Side-chain requirements of a nanobody modelled against a bacterial GFA family protein

The target is a bacterial protein of the GFA family, possibly a single domain of it, with the sequence: MSTPVGPISGGCQCGEIKYVVEGTIFGLSVCHCHDCQRQSGSAFGLSLIVASDSFELIQGTLKTFETTTDSGRTKTCAFCPECGNRICNRTESRVSIKAGTLDDVSWLKPRAHLWVSRKQPWVDIPDGVTCYEFDSDG

The binder is a nanobody (VHH), which starts from the sequence: QVQLVESGGALVQPGGSLRLSCAASGFTSSRYYIRWYRQAPGKEREWVAGMLSSGRMTSYEDSVKGRFTISRDDARNTVYLQMNSLKPEDTAVYYCNVLTRNDYWGQGTQVTVSS

Computed backbone of the complex, before any changes:
């Protein structure tokens, strides 16, 4: 619902990666697609979506690999080379931060669920959240 | 080892100005996030201002916008908080904080705004 007052920070499990977020935050969403299940090693992915110029590394260097989205855009997937922790996915305009890497996770309250047709049957979606069969562009 | 030492806290009348300094030593990182926090008696510590070492991503808590300015002096390895138009509610211990691989804190400097 509300973002925290002040800067947002996070990092990887081993401490070699640290980042800060300051600026435009577009949203916080749960994605049930199979790629997000694999990337998270969990039932879904949880992402904090921010503008690219609102995300900055302050410690370490991320290792990356590229994929192509369904829309044909290049997506850069980034992780800590020391411990393997996935940190974010990046396009030209946006950074999708793996929200579990934030230092303070107590404020996280997702309002959107994407790819709900792929949701694991045991996962319940709370009342009052918006559900999409695919990505949230519709 | 990284050490942060705040200075410049004082007793000042409402409407006055102060400049706080945070001297850093033992610091080897070229990229870091600098923050000022404050804690008033009986209250939780609150964030006041922050900036990247490059000067990018400078931001302020709403109640201090337009009155406070965070800055740095690379040559002196020092961070500043210029506080103008001070109000009694600005009374607090002010802490310098630097975020890198680790989270480093100073011991604080007392600012008292009293009529």
């Amino acid at each position: 619902m509300s973002t925290p007052v002040g800067p947002i920070s996070g990092g990887c499990q081993c401490g070699e990666i640290k980042y800060v977020v300051e600026g435009t935050i577009f949203g916080l969403s749960v994605c049930h697609c199979h790629d997000c299940q694999r990337q998270s090693g969990s039932a879904f992915g949880l992402s904090l979506i921010v503008a690219s110029d609102s995300f900055e590394l302050i410690q370490g260097t991320l290792k990356t690999f590229e994929t192509t989205t369904d829309s044909g855009r290049t997506k850069t997937c980034a992780f800590c080379p020391e411990c393997g922790n996935r940190i974010c996915n990046r396009t030209e305009s946006r950074v999708s931060i793996k929200a579990g890497t934030l230092d303070d996770v107590s404020w996280l309250k997702p309002r959107a669920h994407l790819w709900v047709s792929r949701k694991q049957p045991w996962v319940d979606i709370p009342d009052g959240v918006t559900c999409y069969e695919f990505d949230s562009d519709g | 080892q990284v050490q942060l030492v705040e200075s410049g806290g004082a007793l000042v009348q409402p409407g006055g100005s102060l400049r706080l300094s945070c001297a850093a030593s033992g610091f080897t990182s070229s990229r870091y996030y600098i923050r000022w926090y404050r804690q008033a008696p009986g209250k939780e510590r609150e964030w006041v201002a922050g900036m990247l070492s490059s000067g990018r991503m400078t931001s302020y808590e709403d109640s201090v916008k337009g009155r406070f300015t965070i800055s740095r002096d690379d040559a002196r390895n020092t961070v500043y908080l210029q506080m103008n138009s001070l109000k009694p509610e600005d009374t607090a211990v002010y802490y310098c904080n630097v975020l890198t691989r680790n989270d480093y804190w100073g011991q604080g400097t007392q600012v008292t705004v009293s009529s």

Residues are numbered sequentially along each chain, not by an antibody scheme. The site consists of strands and adjoining loops, where the nonpolar target residues V5, P7, V20, V21 and I58 lie among the acidic E16, E22, D53 and E56. All structures here are models, and every stated effect on binding comes from calculation rather than measurement.

In the starting design, framework residue W47 rests on target V5, G6 and P7, while Y33 in CDR1 meets target P7, V20 and I58. Binder R56 and R101 form salt bridges with target E56 and E16, respectively. Each mutant is built on, and compared with, the best design so far, called the reference.

1. M57F, in CDR2, decreases predicted affinity. The methionine lies against target V20, V21, E22 and E56, whereas the mutant cannot be placed reliably. A rigid ring may fit this setting less easily than a flexible chain.

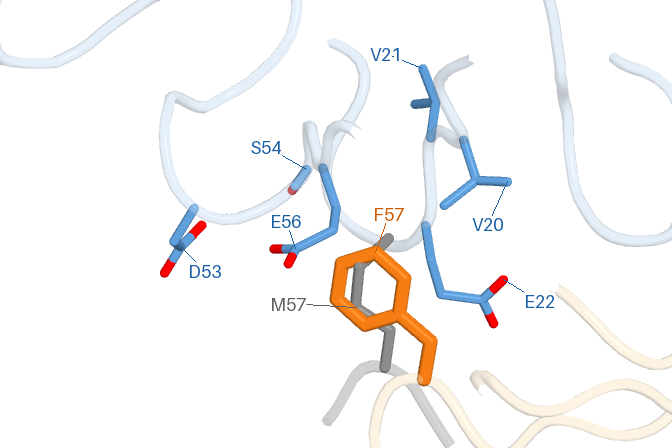
M57F near target V20, V21, E22 and E56, with the old side chain gray, the new one orange and target residues blue. Here and below, any dashes link polar atoms that lie close in one sampled model; the text counts only contacts that most of the models share.

2. With Y32E in CDR1 and T100V in CDR3, the modelled interface deteriorates. Both original residues graze target I58, and the threonine also brushes target K18 and Q59. The new contacts are uncertain, although added negative charge could be unwelcome at an acidic site.

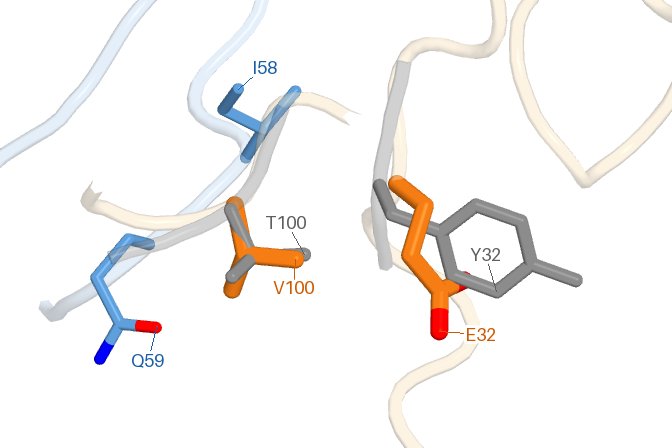
T100V and Y32E laid onto the reference pose, beside target I58 and Q59.

3. Predicted affinity decreases with S59R in CDR2. The serine touches target E22 and hydrogen-bonds to it. Arginine could in principle pair with that carboxylate, but no dependable arrangement emerges, perhaps because it is too long for the space.

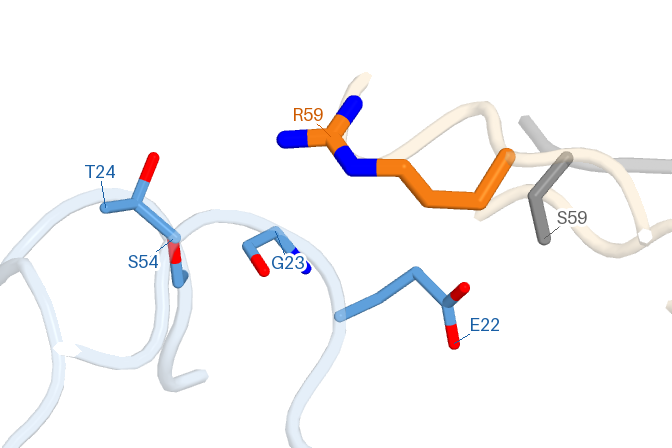
S59R beside target E22, G23, T24 and S54.

4. Combining R31K in CDR1, M57L in CDR2 and L99W in CDR3 lowers predicted affinity. In the reference, binder R31 and L99 both lean on target I58. The mutant's position is unresolved, so the loss cannot be assigned to any one change.

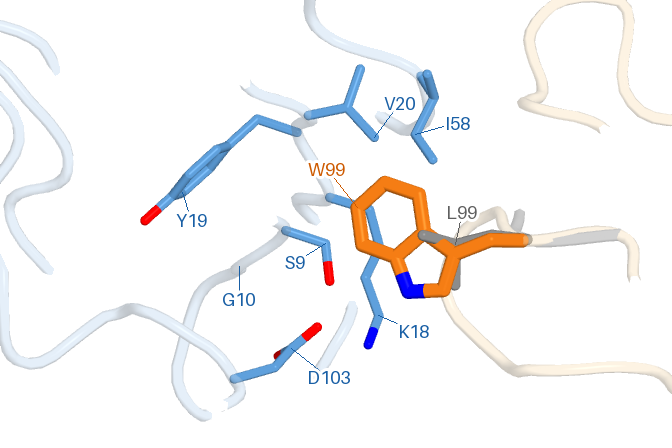
L99W overlaid on the reference pose, near target K18, V20 and I58.

5. R31N, M57S and T100G together make the modelled interface deteriorate. All three shorten side chains, plausibly removing contact with target I58 and the patch around target V20, though the model is too uncertain to confirm this.

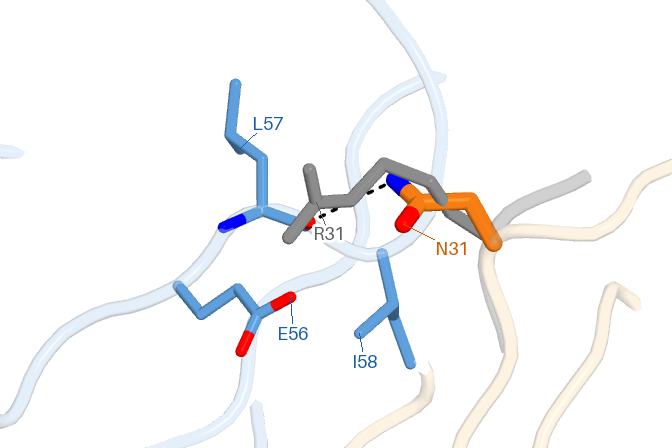
R31N beside target E56, L57 and I58.

6. M57L alone decreases predicted affinity. Leucine keeps the position hydrophobic but yields no well-defined complex, suggesting that the surface around target V20 and V21 is sensitive to shape as well as polarity.

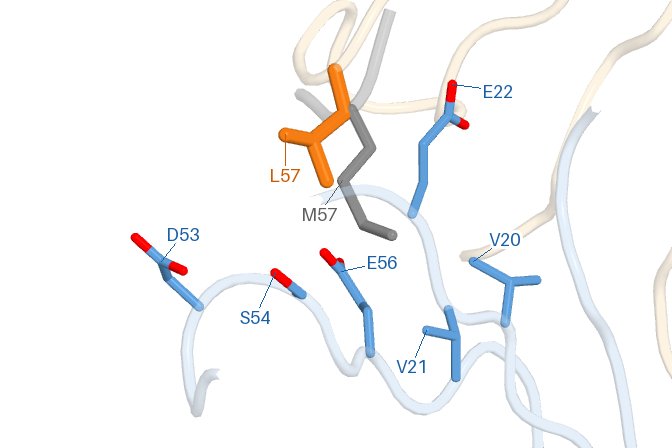
M57L beside target V20, V21, E22 and E56.

7. With T100A, the modelled interface improves, and this mutant becomes the reference. Alanine keeps the threonine's faint contacts with target K18 and I58 and loses the one with target Q59. These small differences do not explain the gain.

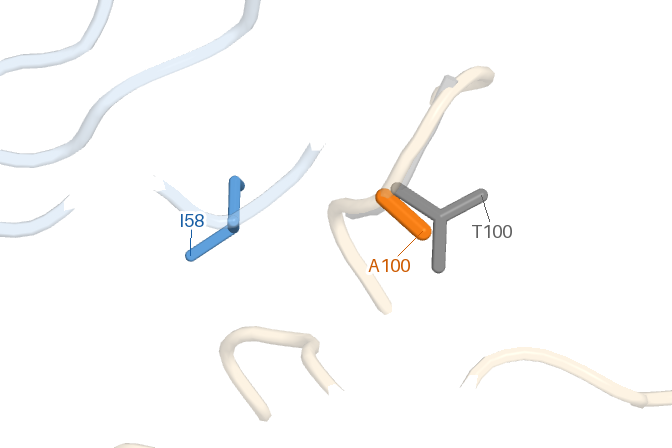
T100A next to target I58.

8. Pairing M57F with R101K in CDR3 decreases predicted affinity sharply. The changes affect both the packing around target V20 and the residue that bridges to target E16. Without a trustworthy structure, it is unclear which contacts suffer.

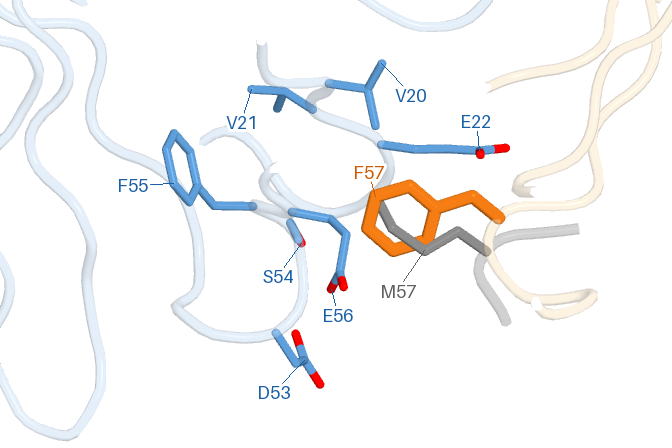
M57F near target V20, V21, F55 and E56.

9. R101K alone leaves predicted affinity about the same and is not carried forward. Lysine still rests on target Q59, but the salt bridge to target E16 disappears, as does the hydrogen bond from binder S59 to target E22. Neither bond appears essential here.

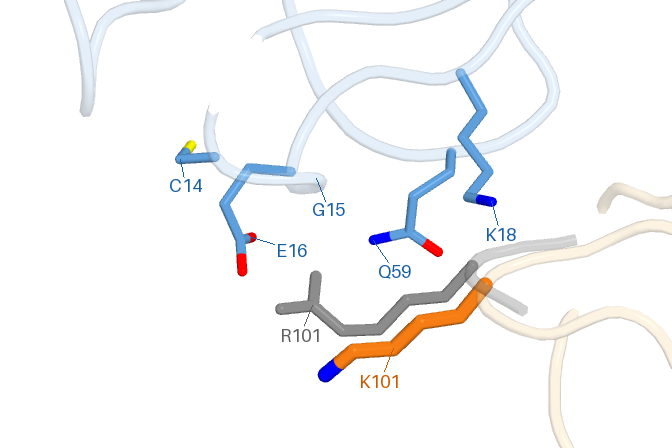
R101K beside target E16, K18 and Q59.

10. Under Y33W, L99R and R101M, the modelled interface deteriorates greatly. The changes enlarge the ring on target P7 and V20, put a charge where leucine met target I58, and remove the charge facing target E16. Any could be responsible, and the model settles on no clear binding mode.

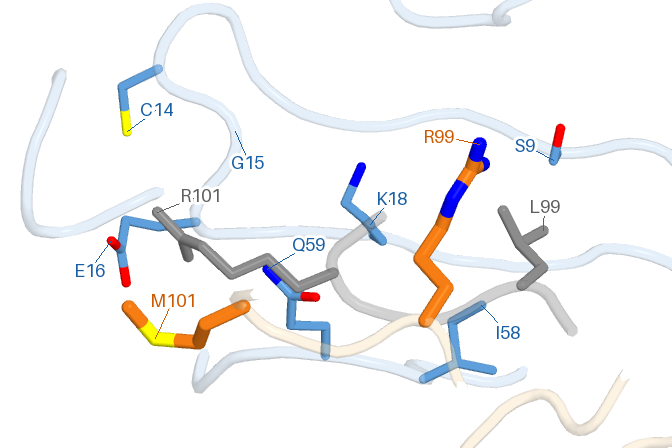
R101M and L99R near target E16, K18, I58 and Q59.

11. R35S in CDR1 together with M57F increases predicted affinity greatly, and both changes enter the reference. Serine only grazes target P7, where arginine pressed against it. Phenylalanine keeps the methionine's partners and adds target S54. Binder R56 gains packing against target E56, while binder S59 loses its packing against target E22. Since M57F was unfavorable earlier, removing the bulky arginine may let the ring settle, but R35S is not tested alone.

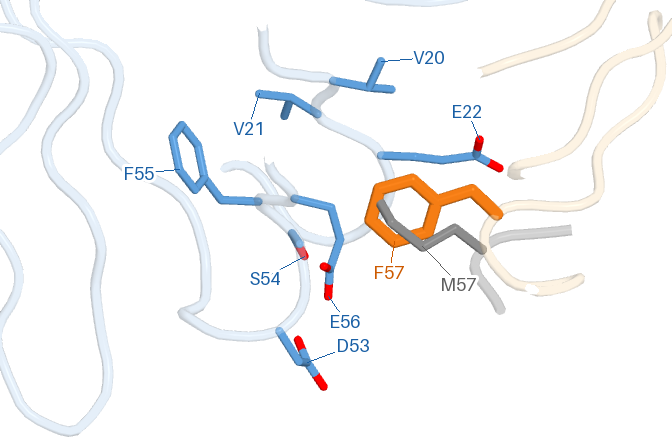
M57F among target V20, V21, E22, S54 and E56.

12. A large decrease in predicted affinity follows Y33L, F57Y and R101H. They remove the aromatic ring on target P7 and V20, add a hydroxyl near target V21, and offer target E16 a mostly neutral partner. The mutant's contacts cannot be established, leaving the cause open.

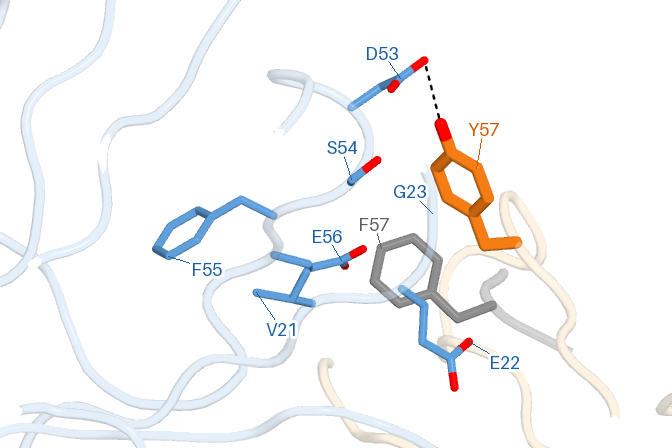
F57Y near target V21, E22, D53 and S54.

13. With S29D in CDR1, F57Y and L99R, the modelled interface deteriorates markedly. Binder S29 previously brushed target I58 and binder L99 lay against it. Charges may suit that nonpolar neighbor poorly, but the placement is unreliable and the tyrosine could also account for the loss.

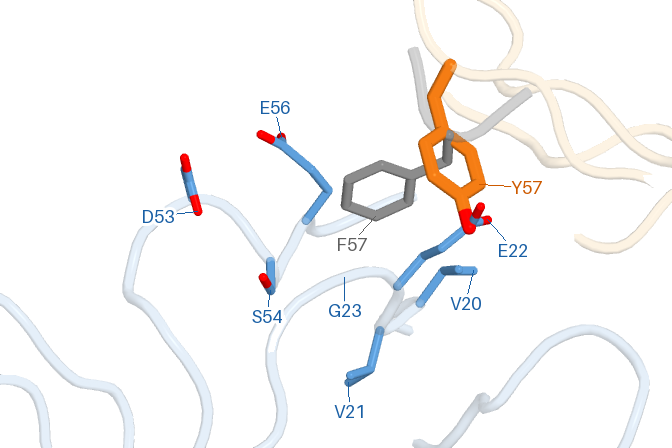
F57Y superimposed on the reference pose, near target V20, V21, E22 and E56.

14. Predicted affinity falls steeply with L52V in CDR2, F57W and R101H. Tryptophan keeps the phenylalanine's contacts and reaches target F55, but valine loosens the contact with target E56 and histidine loses the bridge to target E16. Binder R56 also stops packing against target E56. New hydrogen bonds, from binder S54 to target E56 and from binder R56 to the target F55 backbone, evidently do not compensate.

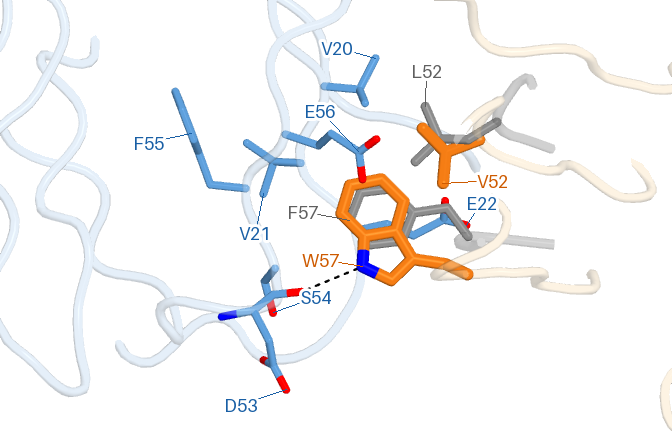
F57W and L52V beside target V20, V21, F55 and E56.

15. T58I in CDR2, with R101K and N102Y in CDR3, improves the modelled interface, and all three are carried forward. Lysine here retains both the bridge to target E16 and the contact with target Q59. Binder positions 58 and 102 lose their light contacts with target E22 and K18, respectively, and binder S59 loses its hydrogen bond to target E22. The contacts offer no clear reason for the improvement.

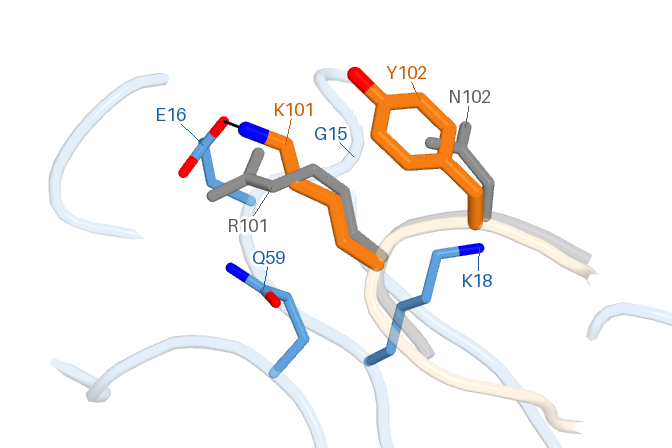
R101K and N102Y near target E16, K18 and Q59.

16. F57W, A100I and K101P strongly decrease predicted affinity. Proline touches target K18 and Q59 but cannot pair with target E16, and the new isoleucine makes no lasting contact. Tryptophan gains a hydrogen bond to the target D53 backbone, while binder R56 loses that same bond and its packing on target E56. These losses may outweigh new hydrogen bonds from binder Y33 and S59 to target E22.

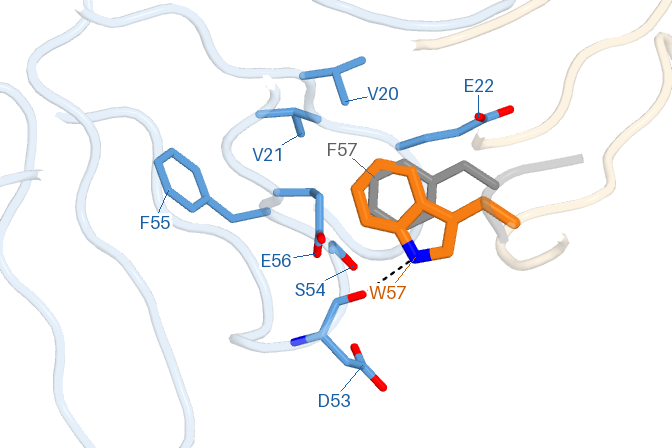
F57W beside target V20, E22, D53 and E56.

17. With F57Y alone, the modelled interface deteriorates severely. Tyrosine hydrogen-bonds to the backbone of target D53 and S54, and binder Y33 and S59 bond to target E22, but the ring leaves target V20, V21 and F55. The hydroxyl seems to trade valuable nonpolar packing for less useful polar contacts, which may also contribute in mutants 12 and 13.

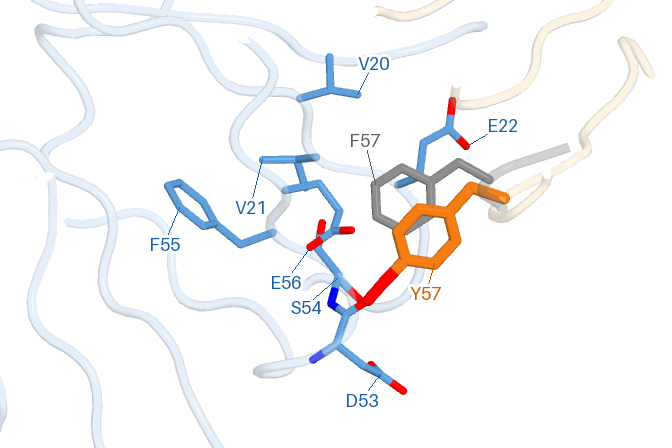
F57Y among target V20, V21, D53, S54 and F55.

The best design overall is mutant 15, which carries R35S, M57F, T58I, T100A, R101K and N102Y. Its interface is confidently modelled, and its predicted affinity is far above that of the start. Its sequence is: QVQLVESGGALVQPGGSLRLSCAASGFTSSRYYISWYRQAPGKEREWVAGMLSSGRFISYEDSVKGRFTISRDDARNTVYLQMNSLKPEDTAVYYCNVLAKYDYWGQGTQVTVSS

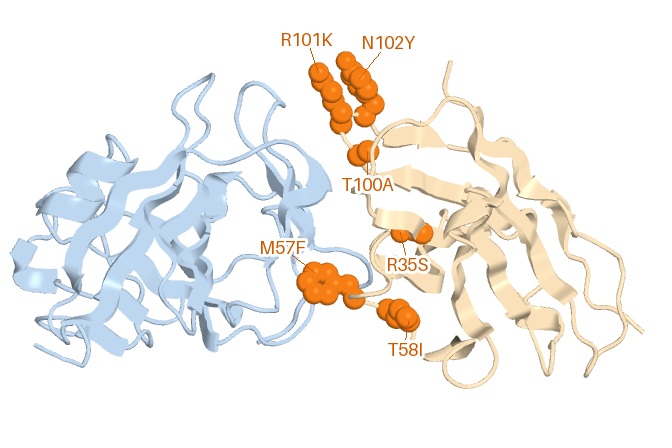
The final complex, with the target pale blue, the binder pale orange and side chains that differ from the start as orange spheres.

The predictions favor a binder with nonpolar packing flanked by positive charges. Binder F57 covers target V20 to E22 and D53 to E56, and is favored only in designs that also carry the small S35. Binder Y33 and W47 supply aromatic surfaces around target P7, L52 meets target E56, and L99 and R31 cover target I58, with R31 also bonding to the target G60 backbone. Binder R56 pairs with target E56, and either lysine or arginine at binder position 101 suits target E16. Alanine is preferred to threonine at binder position 100.

The models disfavor tyrosine or leucine at binder position 57 and arginine at 59. Tryptophan at 57, replacement of Y33 or L99, and uncharged residues at 101 also fare poorly, although they appear only alongside other changes. Extra hydrogen bonds are not predicted to repay the loss of packing on target V20 and V21.